# Exploring a nanobody's interface with a winged helix-turn-helix protein

The target is a winged helix-turn-helix domain-containing protein from Cyanobacteriota.

Target sequence, possibly one domain of the protein: MAKECFSNSAESQVPAAPPENPEREPVKIMVVGSRWAVLLIIHTLHRLGFAPAGEWSKLQVEPATRQWMSVLTKWLRR

Starting nanobody, numbered sequentially along the chain: EVQLVESGGGVVQPGGSLRLSCAASGFTVSDVFMYWYRQAAGIERELIASILPDGGTDYVDSVKGRFTISRDNSENTMYLQMNSLRAEDTGLYYCAAWDSESEGGNKMKMYWGQGTLVTVSS

This is the structural model for those sequences.
Amino acid sequence: MAKECFSNSAESQVPAAPPENPEREPVKIMVVGSRWAVLLIIHTLHRLGFAPAGEWSKLQVEPATRQWMSVLTKWLRR
Amino acid sequence: EVQLVESGGGVVQPGGSLRLSCAASGFTVSDVFMYWYRQAAGIERELIASILPDGGTDYVDSVKGRFTISRDNSENTMYLQMNSLRAEDTGLYYCAAWDSESEGGNKMKMYWGQGTLVTVSS
Repeated sequence: MAKECFSNSAESQVPAAPPENPEREPVKIMVVGSRWAVLLIIHTLHRLGFAPAGEWSKLQVEPATRQWMSVLTKWLRR
Repeated sequence: EVQLVESGGGVVQPGGSLRLSCAASGFTVSDVFMYWYRQAAGIERELIASILPDGGTDYVDSVKGRFTISRDNSENTMYLQMNSLRAEDTGLYYCAAWDSESEGGNKMKMYWGQGTLVTVSS
């Protein structure tokens, strides 16, 4: 295996800007709060047709603060 | 392993009633968000009713007052009571469950049944 692949992939291959123009761009939406509140918001957005509940990331919790979080990536068309 | 099995579909006249059942295995119905969807021919699936772990329910306007979602925890089964049925209620009815605690993967998991057919015709 080439050692150069790891070095290049980690540092030198991140482009400064993408070339012109993917037709879509990602947006990350994060919901943070108590466990029930996060789940209820995800359910509400599912019911309203914004995004299916299954597209959200599994819940994560910060142990020290007990804040729960989930993330959705939406792809916006230009 | 999670399974959802719908039953209770059939042919009924307008104004009639049916009760659909969704028998669940692999999880407890009171622990998850559960849903009924319907799909008419040529149309995307439509969420019509939901029941939350705390027992809260919600419905789309087209079925409010006519449909009631419920569950029986001792039978691990969700129900949809459909009254005052109309021709536009014809379609395949699916139950679904959203399990925020599922194993594997990096996203929450939705589980789907196979569907039960409801036909409202005179």

All structures and outcomes here come from computer prediction, and none has been measured in an experiment.

## Trial 1

What happens if the binder changes F to Q at position 33 in CDR1 and D to T at position 58 in CDR2?

Prediction: The pair is predicted to be very harmful. In the starting design, binder F33 rests against target W36, L39 and H43, while binder D58 hydrogen-bonds to target H43 and forms a salt bridge with target R47. The variant cannot be placed reliably on the target. Losing the aromatic ring, the negative charge or both could be responsible.

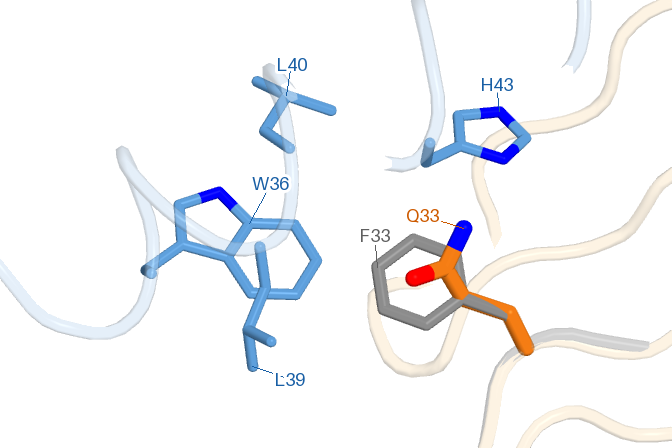
F to Q at binder position 33 is overlaid near target W36, L39, L40 and H43, with the old side chain gray, the new one orange and target residues blue. Here and below, any dashes link polar atoms that lie close in one sampled model; the description keeps to bonds found in a majority of the models.

## Trial 2

How does the binder fare with M to Q at position 110, in CDR3?

Prediction: This change is predicted to diminish binding sharply. Binder M110 only grazes target H46 and G54, yet the glutamine variant has no dependable binding arrangement. Such light contacts do not explain so large an effect. Methionine may help support the loop in a way that a polar amide cannot.

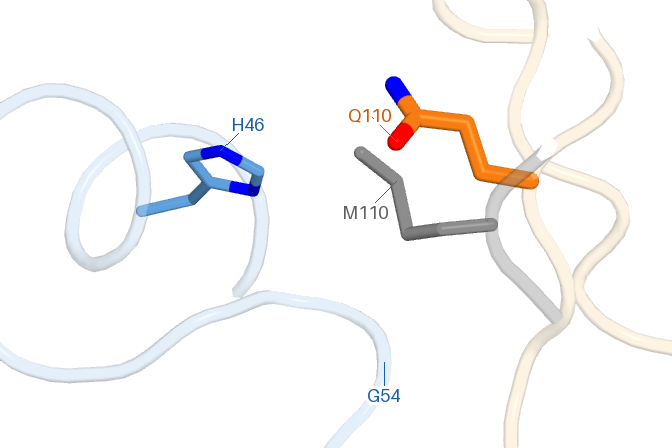
M to Q at binder position 110 is shown beside target H46 and G54.

## Trial 3

What follows from S to L at position 50 in CDR2, together with W to H at position 98 in CDR3?

Prediction: The variant comes out far behind the running best. Binder S50 lies just within reach of target H43 and R47, whereas binder W98 presses against target L39, I42, H43 and A53. Histidine may cover that largely hydrophobic patch poorly, or leucine may crowd its neighbors. The new geometry is uncertain, and the two effects cannot be separated.

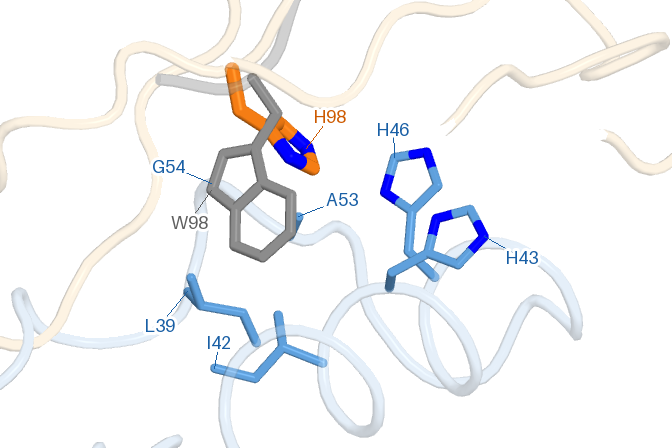
W to H at binder position 98 is overlaid among target L39, I42, H43, H46, A53 and G54.

## Trial 4

What if the binder takes Y to W at position 35 in CDR1 and D to L at position 58?

Prediction: Binding is predicted to diminish greatly. Binder Y35 hydrogen-bonds to target H43 and leans against target H43 and H46. Tryptophan is bulkier and lacks the hydroxyl, while leucine cannot reproduce the polar bonds from binder D58 to target H43 and R47. Either change might explain why no trustworthy complex emerges.

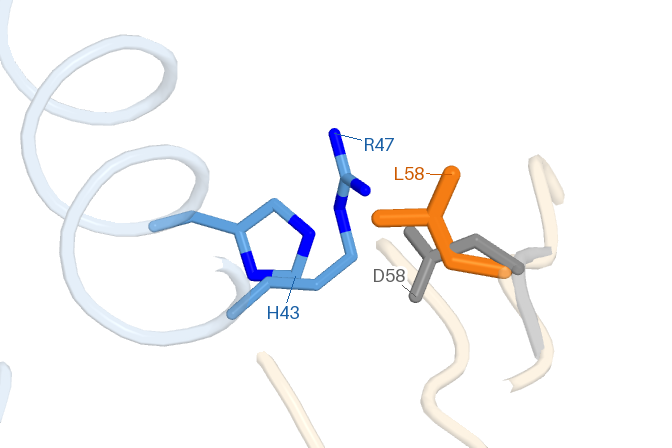
D to L at binder position 58 is overlaid beside target H43 and R47.

## Trial 5

What is the effect of M to Q at position 108, in CDR3?

Prediction: The change is predicted to be harmless, with no clear gain. Binder M108 contacts target I42, S57 and L59. Glutamine instead lies against target G54 and W56 and hydrogen-bonds to the backbone of target S57. Both residues make a backbone-to-backbone hydrogen bond with target W56, which, along with the replacement contacts, may explain the tolerance. The starting design remains the running best.

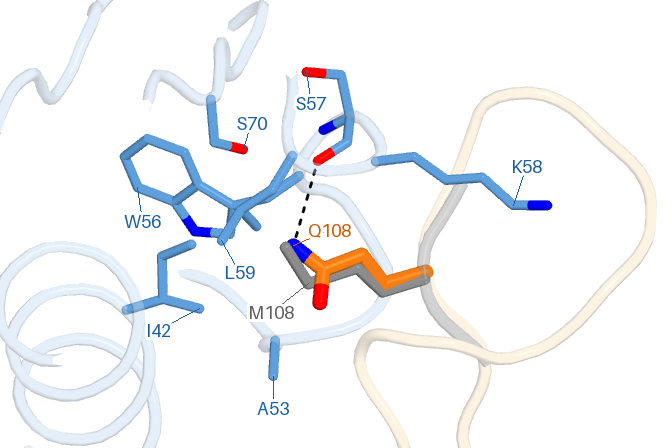
M to Q at binder position 108 is overlaid near target I42, W56, S57 and L59.

## Trial 6

Where do Y to A at position 35 and L to T at position 52 leave the design?

Prediction: It comes out far behind in the prediction. Alanine removes the ring and hydroxyl with which binder Y35 meets target H43 and H46. In CDR2, binder L52 sits against target W36 and H43, and threonine is shorter and more polar. The variant's placement is unresolved, perhaps because too little surface remains to cover this target helix.

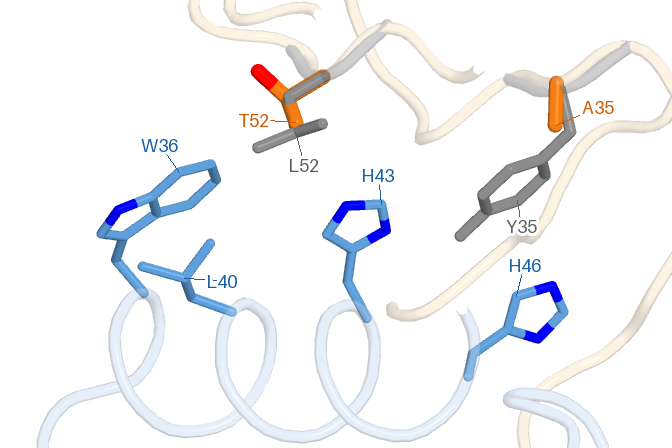
Y to A at binder position 35 and L to T at position 52 are overlaid near target W36, L40, H43 and H46.

## Trial 7

How does CDR3 respond to W to S at position 98 and M to F at position 108?

Prediction: Together they are predicted to be highly harmful. Serine is too small to span the patch around target L39 and I42 that binder W98 covers. Phenylalanine puts a rigid ring where flexible binder M108 meets target I42, S57 and L59. No reliable new contacts are available, and tolerance of glutamine at position 108 need not extend to phenylalanine.

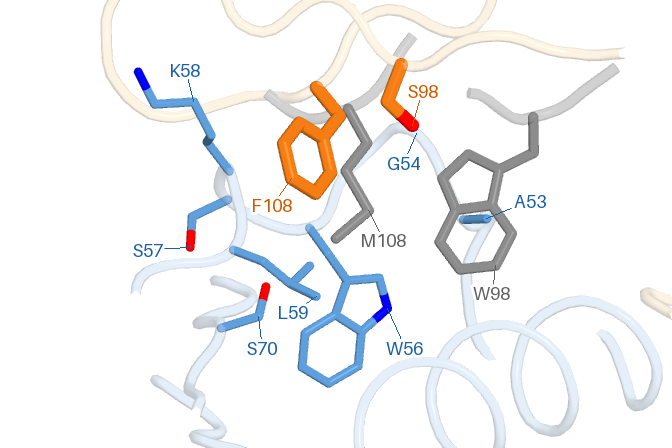
W to S at binder position 98 and M to F at position 108 appear with target A53, W56, S57 and L59.

## Trial 8

What comes of Y to S at position 35 combined with K to S at position 107?

Prediction: The combination is predicted to diminish binding severely. Serine keeps a hydroxyl but lacks the reach and ring that binder Y35 offers target H43 and H46. In CDR3, the other change shortens binder K107, which lies against target E55. The modelled complex is too uncertain to show which loss matters more.

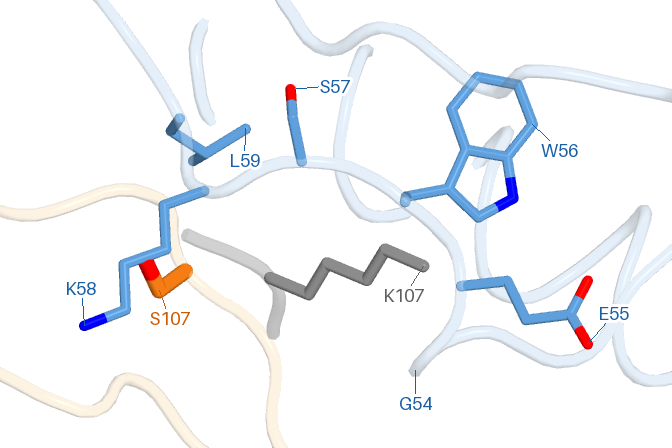
K to S at binder position 107 is overlaid beside target residues G54 through L59.

## Trial 9

What does E to L at position 101, in CDR3, do?

Prediction: It is predicted to boost binding greatly, and the variant becomes the running best. Binder E101 forms a salt bridge with target R35, whereas L101 has no consistent target partner. Binder W98 also loses its contact with target H43. These losses do not explain the gain. Leucine may favor a more suitable loop shape, but that is an inference.

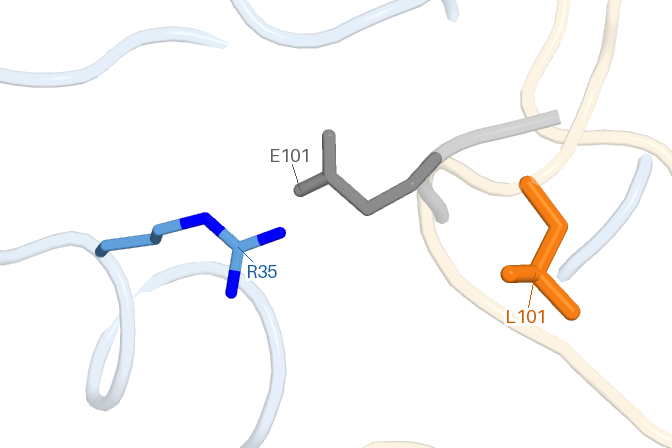
E to L at binder position 101 is shown with target R35.

## Trial 10

With binder L101 carried forward, how does F to L at position 33 fare?

Prediction: This single change is predicted to be very harmful. Binder F33 nestles against target W36, L39 and H43, and with leucine the nanobody finds no convincing placement. Both side chains are hydrophobic, which suggests that the size or flat face of the ring matters beside the target's tryptophan and histidine.

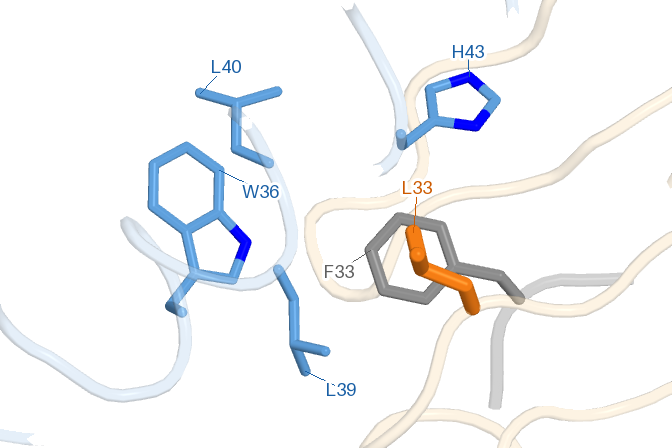
F to L at binder position 33 appears among target W36, L39, L40 and H43.

## Trial 11

What happens with M to I at position 110?

Prediction: The variant comes out far behind the running best. Binder M110 only brushes target H46, A53 and G54, so direct contacts again fail to explain the result, and the new arrangement is unclear. Since polar glutamine and hydrophobic isoleucine both fare badly, the position may need a side chain that is at once nonpolar and unbranched.

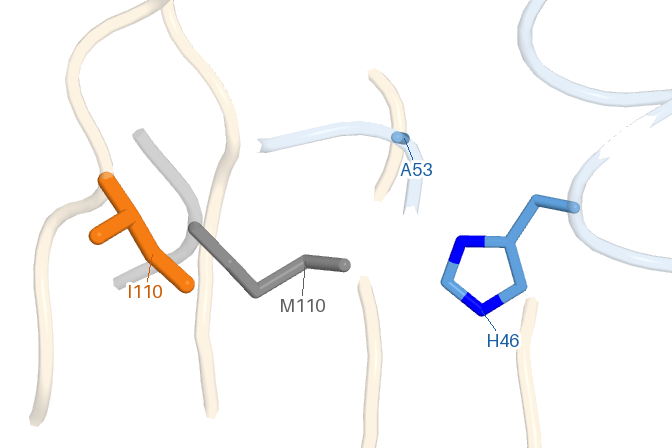
M to I at binder position 110 is shown near target H46 and A53.

## Trial 12

How does F to I at position 33 compare with the running best?

Prediction: Isoleucine is predicted to diminish binding steeply. The ring that meets target W36, L39 and H43 is gone, and the complex can no longer be modelled with confidence. Two differently branched aliphatic residues now give the same outcome, strengthening the inference that this site prefers phenylalanine's broad aromatic surface.

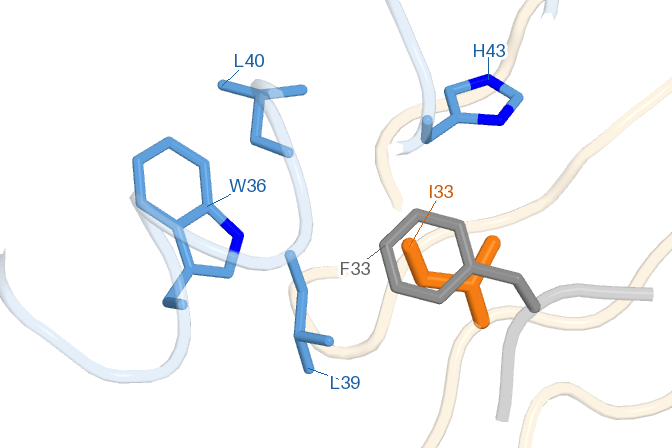
F to I at binder position 33 is drawn with target W36, L39, L40 and H43.

## Trial 13

What if L to T at position 52 accompanies W to V at position 98?

Prediction: This pair comes out far behind. Binder L52 touches target W36 and H43, while binder W98 covers target L39, I42 and A53 and hydrogen-bonds to that alanine's backbone. Both replacements are smaller, and valine's side chain cannot form hydrogen bonds. Poorer coverage is a plausible cause, though the variant's geometry is uncertain and neither change is tested alone.

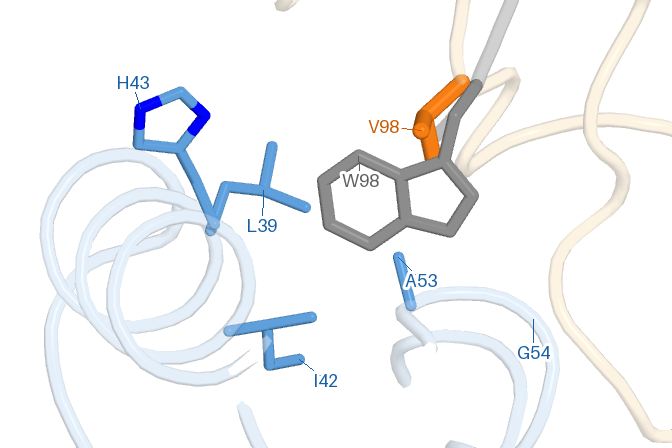
W to V at binder position 98 is shown among target L39, I42, H43, A53 and G54.

## Trial 14

What results from D to E at position 58 and N to D at position 106?

Prediction: The pair is predicted to be helpful, and both changes join L101 in the running best. Binder E58 keeps the hydrogen bond to target H43 and the salt bridge with target R47, and its longer side chain now also rests against that histidine.

In CDR3, binder D106 retains asparagine's backbone-to-backbone hydrogen bond with target K58, and its negative charge may suit that lysine. Added reach, added charge or both could account for the gain.

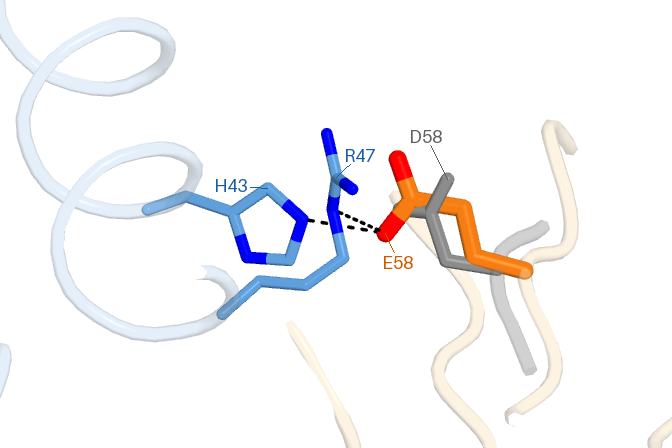
D to E at binder position 58 appears beside target H43 and R47.

## Trial 15

How does the design fare with L to E at position 101 and M to I at position 110?

Prediction: These changes are predicted to be strongly harmful. In the running best, binder L101 has no stable target contact, and binder M110 now sits against target H46. The variant yields no dependable complex. This agrees with the single changes, where glutamate trails leucine at position 101 and isoleucine trails methionine at position 110, though their shares here are unknown.

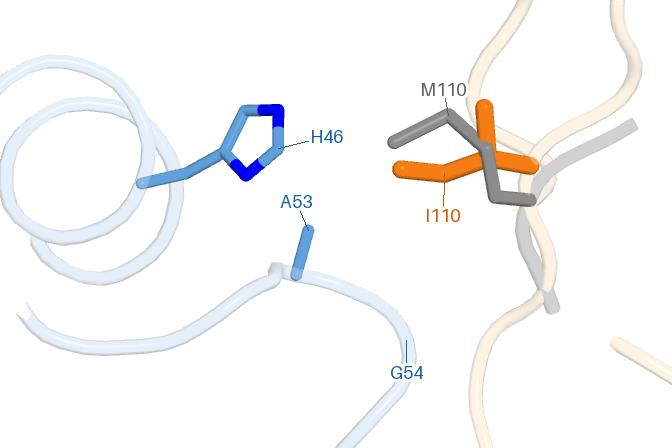
M to I at binder position 110 is drawn with target H46, A53 and G54.

## Trial 16

What is the effect of S to P at position 102 together with M to I at position 110?

Prediction: The variant comes out far behind in the prediction. Binder S102 skims target K58 and binder M110 meets target H46, but the altered nanobody cannot be positioned reliably. Proline may constrain CDR3 unfavorably. However, isoleucine alone is very harmful in trial 11, so this result says little about proline.

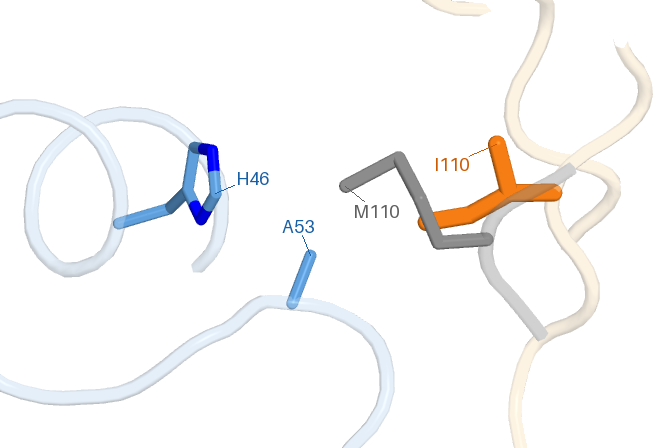
M to I at binder position 110 appears next to target H46 and A53.

## What this target wants from a binder

The overall best is the design from trial 14, carrying D to E at position 58, E to L at position 101 and N to D at position 106. It comes out far ahead of the start in the prediction, with moderate confidence in its modelled interface.

Final sequence: EVQLVESGGGVVQPGGSLRLSCAASGFTVSDVFMYWYRQAAGIERELIASILPDGGTEYVDSVKGRFTISRDNSENTMYLQMNSLRAEDTGLYYCAAWDSLSEGGDKMKMYWGQGTLVTVSS

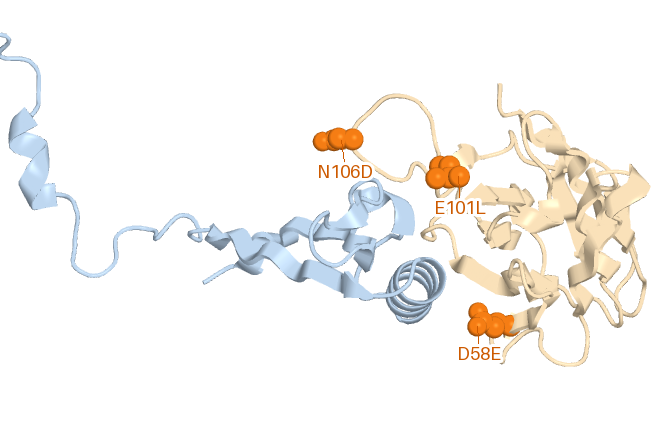
The whole final complex shows the target in pale blue and the binder in pale orange, with side chains that differ from the start as orange spheres.

The predictions favor aromatic and hydrophobic coverage of the target's helical face around W36, L39, I42, H43 and H46. Binder F33 has the clearest support, from single changes. Binder Y35, L52 and W98 also appear worth keeping, although their evidence comes only from paired changes. Beside them, an acidic residue at binder position 58 suits target H43 and R47, with E58 favored in combination with binder D106.

Along the target loop, binder residues 104 to 106 and 108 make hydrogen bonds involving the backbone with target K58 and W56, and position 108 accepts methionine or glutamine. The predictions also favor methionine at binder position 110 and leucine over glutamate at 101, despite little or no direct contact.

They disfavor leucine or isoleucine at binder position 33, glutamine or isoleucine at 110, and the tested combinations that shrink the large side chains facing the helix or remove the charge at 58.